# An antibody Fv against an Actinomycetospora stress-response A/B barrel protein

A proline, set in a loop just beyond a helix, was the most distinctive residue of this site. The target was a stress-response A/B barrel domain-containing protein from Actinomycetospora, possibly one domain of it, and the binder was an antibody Fv. All structures and outcomes here came from computer models, and none was checked by experiment.

Target sequence: MAVTHVVTFSWVEGTSAATVEGILANLQEWIDRKEGLEGLTAWQAGPDLGVNEGNASFAVSASFTDRDAYLRYRDHPEHKKIIAEQIAPLIAARSAVQFEH

Starting Fv: VH: DVQLQESGPSLVKPSQTLSLTCSVTGDDDTDLAWSWIRKFPGNRLEYMGYVFLYDITFYNPSLKSRISITRDTSKNQYYLDLNSVTTEDTATYYCANNLDVYWGQGTLVTVSA VL: DIVLTQSPATLSVTPGNSVSLSCRASQSIEENLHWYQQKSHESPRLLIKYASKQNSGIPSRFSGSGSGTDFTLSINSVETEDFGMYFCQQQLSAPFTFGGGTKLEIK

Predicted starting complex, target first:
Amino acid sequence: MAVTHVVTFSWVEGTSAATVEGILANLQEWIDRKEGLEGLTAWQAGPDLGVNEGNASFAVSASFTDRDAYLRYRDHPEHKKIIAEQIAPLIAARSAVQFEH
Amino acid sequence: DVQLQESGPSLVKPSQTLSLTCSVTGDDDTDLAWSWIRKFPGNRLEYMGYVFLYDITFYNPSLKSRISITRDTSKNQYYLDLNSVTTEDTATYYCANNLDVYWGQGTLVTVSA
Amino acid sequence: DIVLTQSPATLSVTPGNSVSLSCRASQSIEENLHWYQQKSHESPRLLIKYASKQNSGIPSRFSGSGSGTDFTLSINSVETEDFGMYFCQQQLSAPFTFGGGTKLEIK
């Protein structure tokens, strides 16, 4: 069963667009290396468009051939490093779901 | 309103492990990371590290071989372990939420023979 | 590690006068600079976040400015309750380092 992971973030007040762009660039660079990411079939991320009230600030959507591919992505050392060093300190809110399709 | 309170021993002998607990009350489940910071004699502050969701941690490289930060969500507590302490680890230890908006009262830990 | 250098180390002021405290970063941290006050026997109190944004409940006499590497905390008309230590902290890149502090004391 294919798996899709969706996560949304709301950044802490005052987080600059330049900081968010830097985080996105680091995530994209990691994804583009494709090391240890077997079964990743799609990956997209970006800031919210700002056209609806109540939305989160940023989202990642990623798809995988199976649950094990998602777990390799989740537990990937570079993923954890980016989260611990750059993302976690700036998150005011987070919501996530993984589903089969 | 989030409230944080540190607890643990005030005196630890050299080479032992310093273990502290941070108890959190009033949390509305929006806090995602839990930090430890210490203040040395002479007013120097050092960010020690934090624990995030899924037990993802960041540790200050100056402490990485000695520090462990863990969390028990069922008790709404998180913990600091600092191994192999010396007198240079004497400091006031604070727990804080990840943006340092809310700090505990601080606990002085003295490392002395 | 990003190094933050605060100056002066000690600042003596008569209440009612205005002061400025400096924090300089070893590399650009954009606006990711926060200011804390710590009075004797108290926990640090967040005053200014992201260089210039007052935290909730902070008196308007506290203001912050700067970006990149050079930052200033200004206290307009210092009150006796303002004496204590002031620290800057960067939160762009872990470890989130602190400056060495400025002691604000009565002249």
């Amino acid at each position: 069963m294919a798996v899709t992971h969706v996560v949304t973030f709301s950044w802490v007040e005052g987080t600059s667009a330049a900081t968010v762009e830097g985080i996105l660039a680091n995530l994209q660079e990691w994804i583009d290396r494709k090391e240890g990411l077997e079964g990743l079939t799609a990956w997209q991320a970006g800031p919210d468009l700002g056209v609806n009230e109540g939305n989160a600030s940023f989202a990642v959507s990623a798809s995988f051939t199976d649950r094990d591919a998602y777990l390799r992505y989740r537990d990937h050392p570079e993923h954890k490093k980016i989260i611990a060093e750059q993302i976690a300190p700036l998150i005011a809110a987070r919501s996530a779901v993984q589903f089969e399709h | 309103d989030v409230q944080l309170q540190e607890s643990g021993p005030s005196l630890v002998k050299p080479s032992q492990t310093l273990s502290l607990t941070c108890s959190v009350t009033g949390d509305d489940d929006t806090d995602l990371a839990w930090s430890w910071i210490r203040k040395f004699p002479g007013n120097r502050l050092e960010y020690m590290g934090y624990v995030f969701l899924y037990d993802i941690t960041f540790y200050n490289p100056s402490l990485k071989s000695r520090i462990s930060i863990t969390r028990d969500t069922s008790k709404n507590q998180y913990y600091l372990d600092l191994n192999s302490v010396t007198t240079e680890d004497t400091a006031t230890y604070y727990c804080a939420n990840n943006l340092d908006v809310y700090w505990g009262q601080g606990t002085l830990v003295t490392v002395s023979a | 590690d990003i190094v933050l250098t605060q100056s002066p180390a000690t600042l003596s002021v008569t209440p009612g006068n205005s002061v400025s405290l400096s924090c300089r970063a070893s590399q650009s941290i954009e606006e990711n600079l926060h200011w804390y006050q710590q009075k004797s026997h108290e926990s640090p109190r967040l005053l200014i976040k992201y260089a210039s944004k007052q935290n909730s409940g902070i008196p308007s006499r506290f203001s912050g400015s700067g970006s990149g590497t050079d930052f200033t905390l200004s206290i307009n008309s210092v009150e006796t309750e303002d004496f204590g230590m002031y620290f800057c902290q960067q939160q762009l890149s872990a470890p989130f380092t602190f400056g060495g502090g400025t002691k604000l004391e009565i002249k």

Numbering is sequential along each chain. Binder residues are marked VH or VL, and unmarked residues belong to the target.

At the start, VH CDR-H2 covered the helical stretch from Lys80 to Glu85 and reached the loop at Ala88 and Pro89. VL met Pro89 and the segment from Val12 to Thr19. Each candidate was built from the working design, the best up to that point, and compared with it.

## VH Tyr50→Val

VH Tyr50→Val: a far worse binder, by prediction. The tyrosine had hydrogen-bonded to the Ala84 backbone and rested against Ala84, Ala88 and Pro89. With valine, no reliable pose emerged, probably because it offers neither the ring nor the hydroxyl.

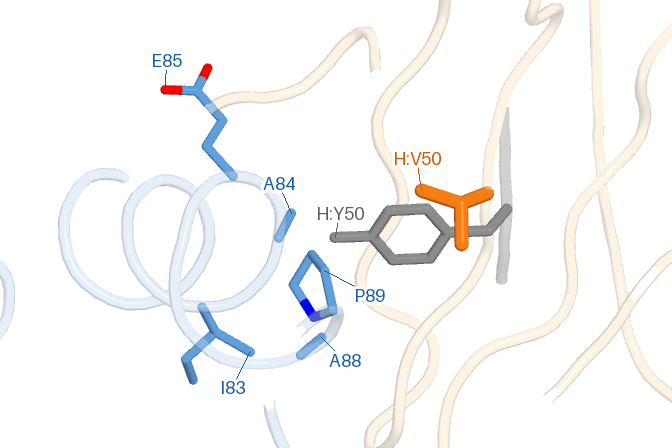
VH Tyr50→Val laid onto the earlier pose near Ala84, Ala88 and Pro89, with the old side chain gray, the new one orange and target residues blue. Here and below, any dashes link polar atoms that lie close in one sampled model; the text counts only contacts that most of the models share.

## VH Ile56→Ala + VH Leu99→Gln

As a result of VH Ile56→Ala + VH Leu99→Gln, predicted affinity rose greatly. VH Ala56 kept Lys80 and Ile83 but released Ala84. In CDR-H3, VH Gln99 traded the leucine's contact with Val12 for a hydrogen bond to the Ile91 backbone. VH Tyr54 also gained contacts with His79 and Ile83, and a hydrogen bond from its backbone to Lys80.

Less bulk may have let CDR-H2 settle against the helix, though this candidate could not separate the two replacements. Both entered the working design.

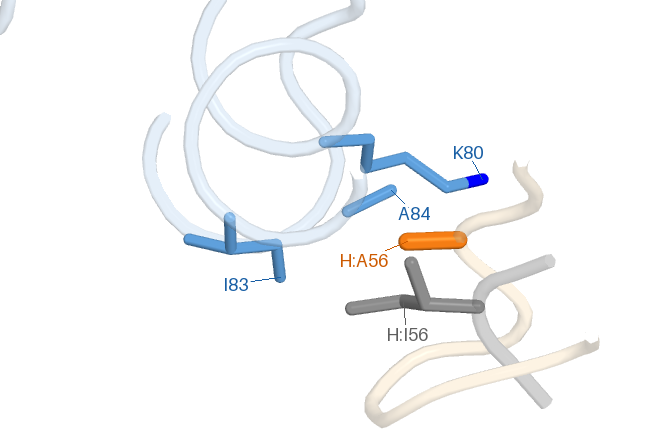
VH Ile56→Ala beside Lys80, Ile83 and Ala84.

## VL Lys53→Thr

Carrying VL Lys53→Thr, the Fv was predicted to bind about as well as the working design. A salt bridge to Glu13 became a hydrogen bond, suggesting that a neutral polar partner sufficed. The lysine stayed.

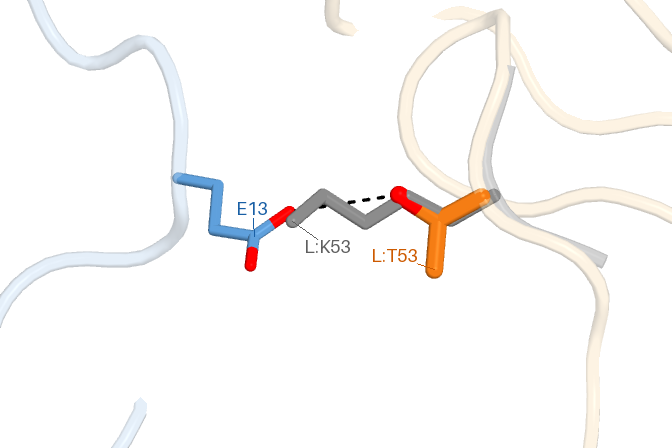
VL Lys53→Thr beside Glu13.

## VH Phe52→Glu

VH Phe52→Glu: a much weaker predicted binder. The ring had lain against Ile83, Ala88 and Ile91, and without it the complex could not be modelled with confidence. A carboxylate would be costly to bury in such a nonpolar patch.

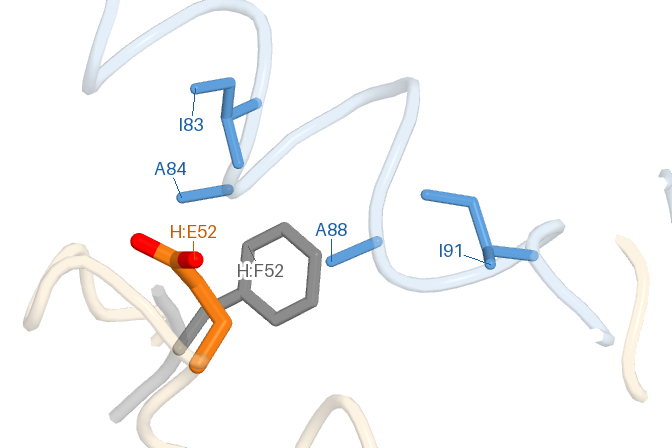
VH Phe52→Glu near Ile83, Ala88 and Ile91.

## VL Glu30→Asp

With VL Glu30→Asp, computed affinity held. Glutamate had hydrogen-bonded to Ser16 and Thr19, whereas the shorter aspartate made no lasting contact. Those bonds apparently added little, but glutamate was retained.

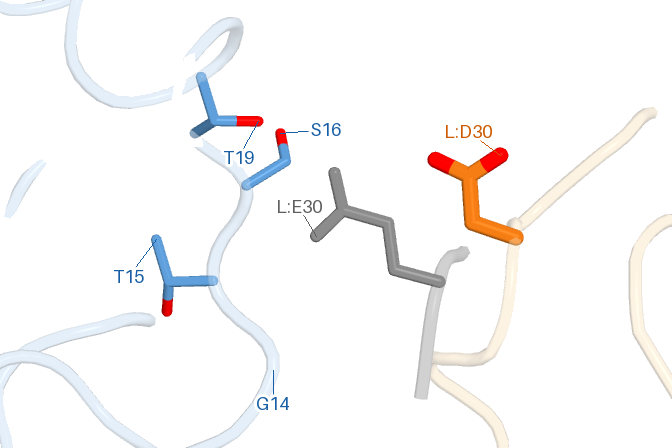
VL Glu30→Asp near Ser16 and Thr19.

## VH Leu32→Pro

Carrying VH Leu32→Pro, the Fv was expected to bind more weakly than the working design. The leucine's contact with Ile91 disappeared. Proline reaches less far, and its rigid backbone may also have disturbed CDR-H1.

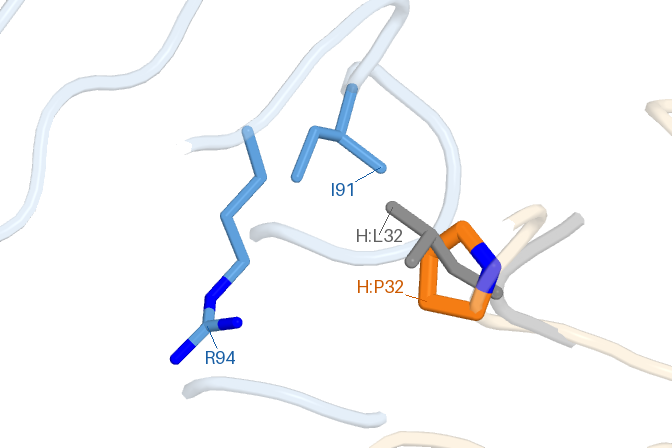
VH Leu32→Pro near Ile91 and Arg94.

## VH Tyr50→Thr

VH Tyr50→Thr: a far poorer binder in the model. As with valine, there was no dependable pose. Threonine has a hydroxyl, but is presumably too short to reach the Ala84 backbone or cover Ala88 as tyrosine had.

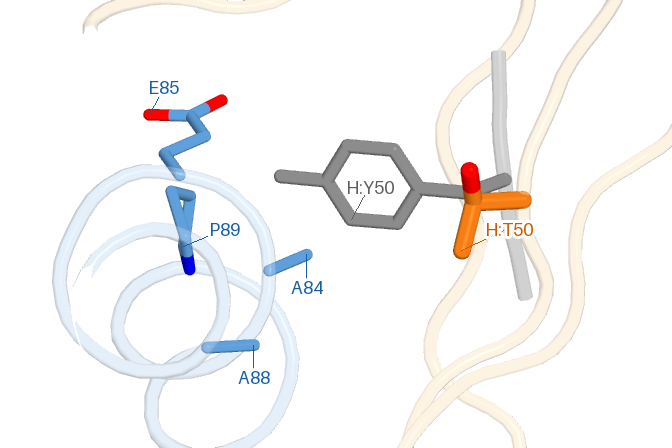
VH Tyr50→Thr near Ala84, Ala88 and Pro89.

## VH Asp55→Glu + VH Phe58→Trp

As a result of VH Asp55→Glu + VH Phe58→Trp, predicted affinity fell. Either acid at VH 55 only grazed Lys80. VH Trp58 pressed on Ala84, where phenylalanine had merely brushed Ala84 and Glu85, and VH Tyr54 lost its contacts with His79, Lys80 and Ile83. Added bulk may have shifted the loop, but neither replacement was tried alone.

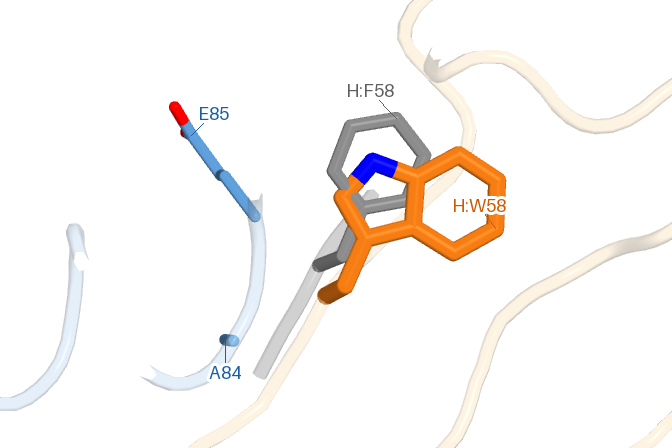
VH Phe58→Trp beside Ala84 and Glu85.

## VL Asn32→Val

Carrying VL Asn32→Val, the Fv was modelled as about equal to the working design. Asparagine had only skimmed Val12 and Leu90, so there was probably little to lose when valine made no stable contact. The replacement was not adopted.

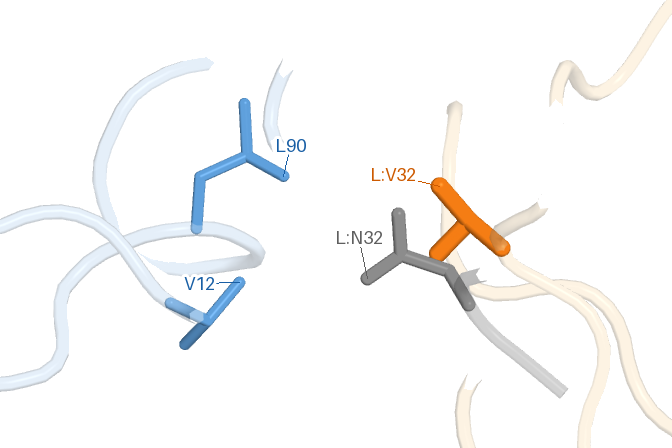
VL Asn32→Val near Val12 and Leu90.

## VH Tyr54→Trp + VL Lys53→Asn

VH Tyr54→Trp + VL Lys53→Asn: a far worse predicted binder. Tryptophan kept Arg74, Ile83 and the backbone bond to Lys80, but lost His79 and touched Arg94 without the tyrosine's hydrogen bond. VL Asn53 hydrogen-bonded to Glu13 in place of the salt bridge. Since threonine had made that same trade harmlessly, tryptophan was the likelier cause, though this was not isolated.

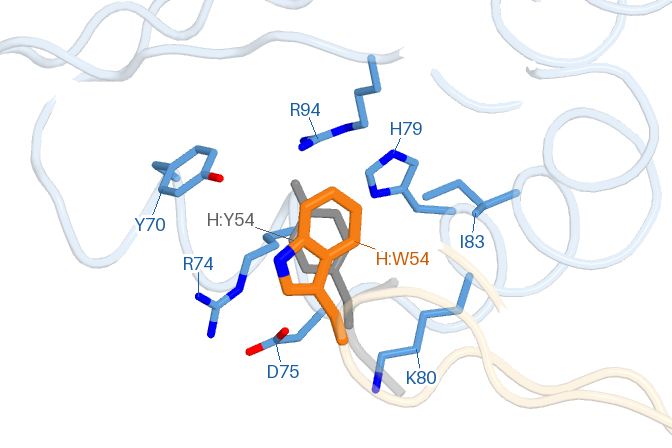
VH Tyr54→Trp among Arg74, His79, Lys80, Ile83 and Arg94.

## VL Phe96→Leu

As a result of VL Phe96→Leu, modelled affinity increased. Both side chains sat against Pro89, but with leucine, VL Gln91 also touched that proline and hydrogen-bonded to its backbone. VH Phe58 gained contact with Glu85. The smaller side chain may have let CDR-L3 approach more closely, and it joined the working design.

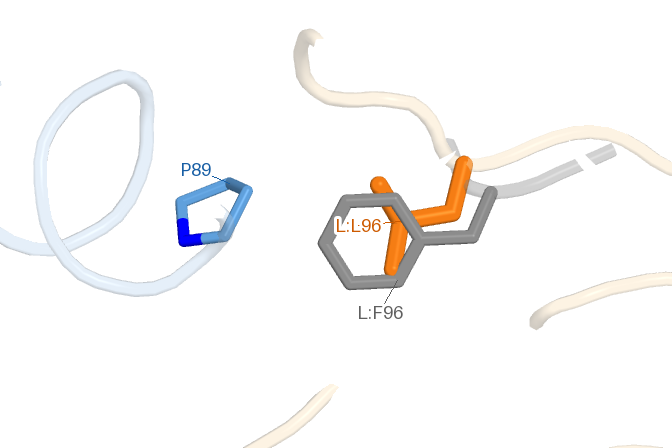
VL Phe96→Leu beside Pro89.

## VH Asn98→Gly

Carrying VH Asn98→Gly, the Fv showed no real change in predicted binding. A faint contact with Ile91 vanished, while VH Asp31 gained a salt bridge to Arg94 with no evident net benefit. Asparagine remained.

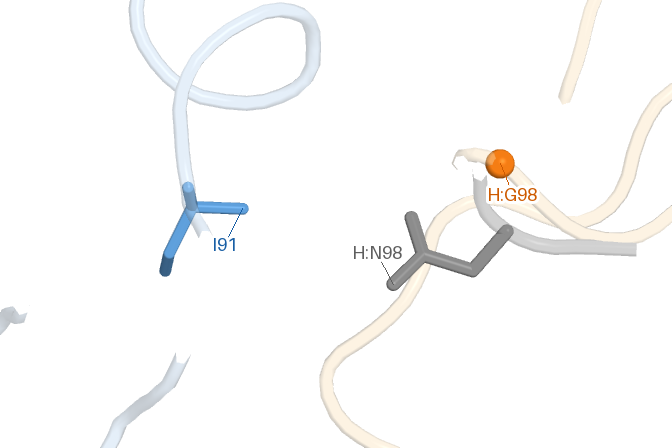
VH Asn98→Gly near Ile91.

## VH Leu53→Gly + VL Lys53→Arg

VH Leu53→Gly + VL Lys53→Arg: a much worse binder, as computed. VL Arg53 kept the Glu13 salt bridge and added a bond to that residue's backbone. VH Gly53 gave up the leucine's contact with Arg94, which VH Asp31, VH Phe52 and VH Tyr54 now leaned on instead. VH Tyr54 also left His79, Lys80 and Ile83. A flexible glycine may have unsettled CDR-H2, although the pairing left the blame uncertain.

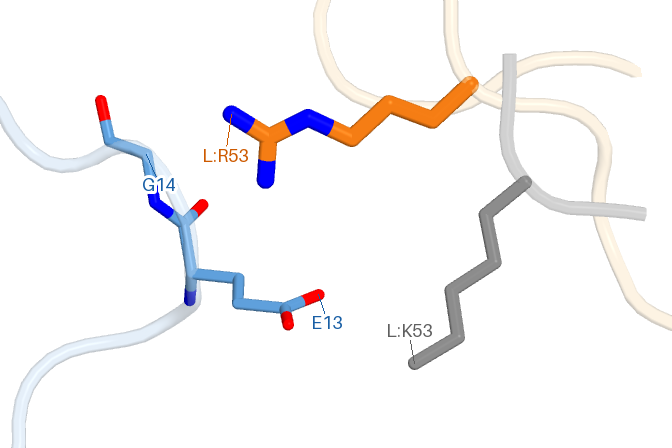
VL Lys53→Arg beside Glu13 and Gly14.

## VL Glu30→Leu

With VL Glu30→Leu, expected affinity decreased. Leucine lost the bonds to Ser16 and Thr19 and only brushed Gly14 and Ser16. VL Gln91 also let go of Pro89, and VH Tyr50 packed no longer against Ala84. Aspartate had shed the same local bonds without penalty, so the likelier problem was a nonpolar group at this polar edge, or the wider shift.

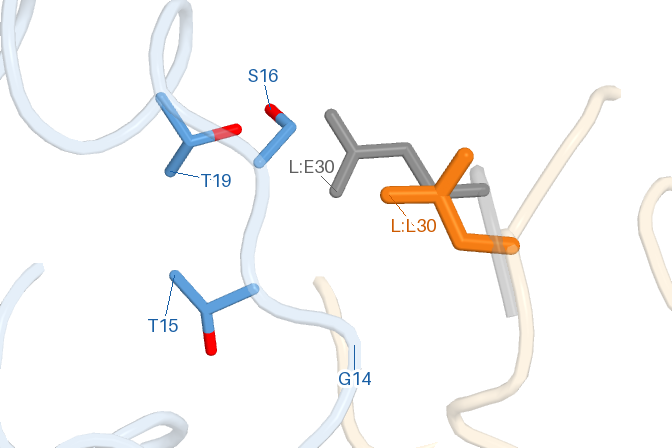
VL Glu30→Leu near Gly14, Ser16 and Thr19.

## VH Phe52→Val

Carrying VH Phe52→Val, the Fv was predicted to be far weaker than the working design. Valine reached Ala88 but neither Ile83 nor Ile91. VH Tyr50 lost Ala88, and VH Ala56 lost Ile83. Together with the glutamate result, this suggested that the patch needed a side chain both large and nonpolar.

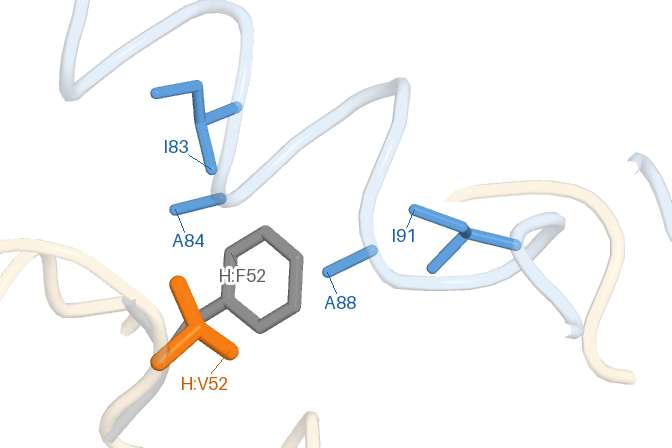
VH Phe52→Val near Ile83, Ala88 and Ile91.

## VH Phe58→Ala

VH Phe58→Ala: a better predicted binder. The ring had rested on Glu85, whereas alanine met Ala84, and VL Ala94 gained a backbone-to-backbone hydrogen bond with Glu85. Removing the ring probably made room for CDR-L3, in keeping with the setback for the pair containing tryptophan here. The working design took the alanine.

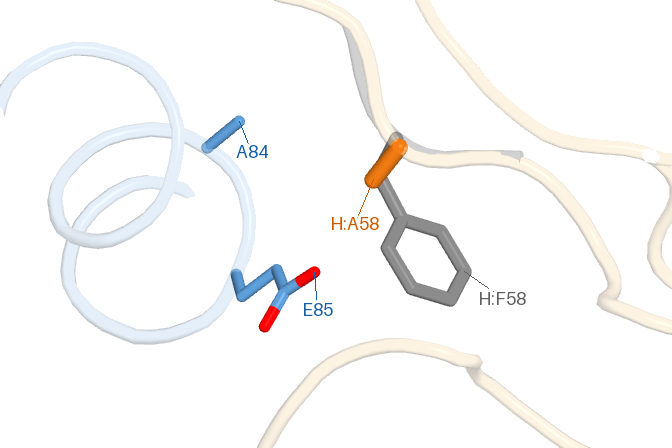
VH Phe58→Ala beside Ala84 and Glu85.

## VH Ala56→Ile

As a result of VH Ala56→Ile, predicted affinity dropped sharply. The restored isoleucine regained Ala84, and new contacts joined VH Leu32 to Ala93 and VH Tyr54 to Arg94. However, VH Tyr54 lost Arg74 and His79, and VH Tyr50 stopped packing against Ala84. The branched side chain seemed to crowd the helix. This reversal showed that alanine mattered in this background, but left the share of VH Gln99 unknown.

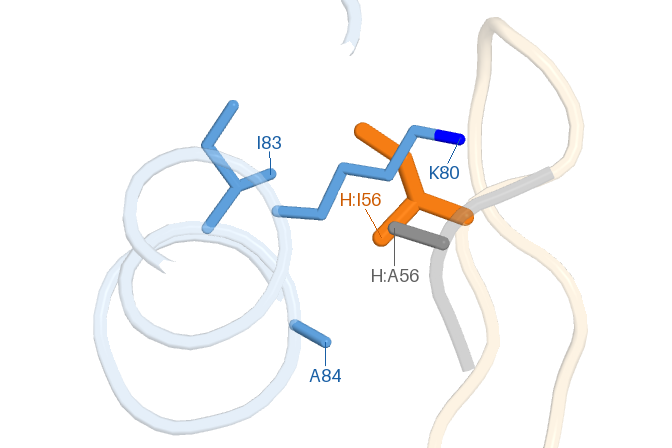
VH Ala56→Ile beside Lys80, Ile83 and Ala84.

## The resulting design

The best design carried VH Ile56→Ala + VH Phe58→Ala + VH Leu99→Gln + VL Phe96→Leu. It was predicted to bind far better than the start, with a confidently modelled interface.

Final Fv: VH: DVQLQESGPSLVKPSQTLSLTCSVTGDDDTDLAWSWIRKFPGNRLEYMGYVFLYDATAYNPSLKSRISITRDTSKNQYYLDLNSVTTEDTATYYCANNQDVYWGQGTLVTVSA VL: DIVLTQSPATLSVTPGNSVSLSCRASQSIEENLHWYQQKSHESPRLLIKYASKQNSGIPSRFSGSGSGTDFTLSINSVETEDFGMYFCQQQLSAPLTFGGGTKLEIK

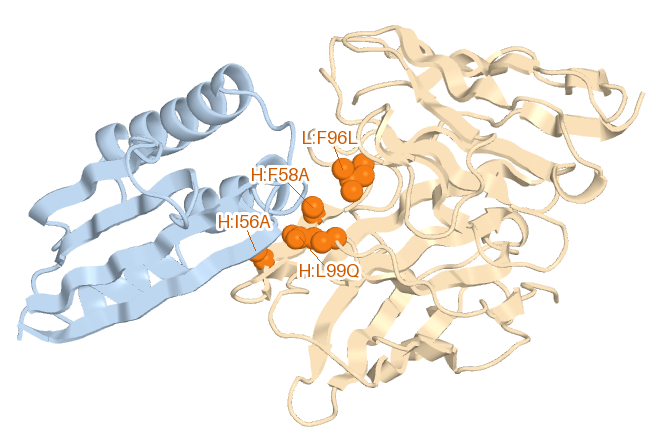
The final complex, with the target pale blue, the binder pale orange and side chains that differ from the start as orange spheres.

## What the target wants from a binder

The predictions favored an aromatic core in CDR-H2: VH Tyr50 bonding to the Ala84 backbone, and VH Phe52 spanning Ile83, Ala88 and Ile91. On less direct evidence, they also favored VH Tyr54 against Arg74, His79 and Ile83, with VH Leu53 on Arg94.

Around that core, smaller side chains did better: alanine at VH 56 and VH 58 along the helix, and leucine at VL 96 against Pro89. Each gain came with new hydrogen bonds to the target backbone, including that of VH Gln99 to Ile91. The edge looked more tolerant, accepting either acid at VL 30 and lysine or threonine at VL 53.

The models argued against short side chains at VH 50 or VH 52, an acid at VH 52, bulk at VH 56 or VH 58, proline at VH 32 and leucine at VL 30.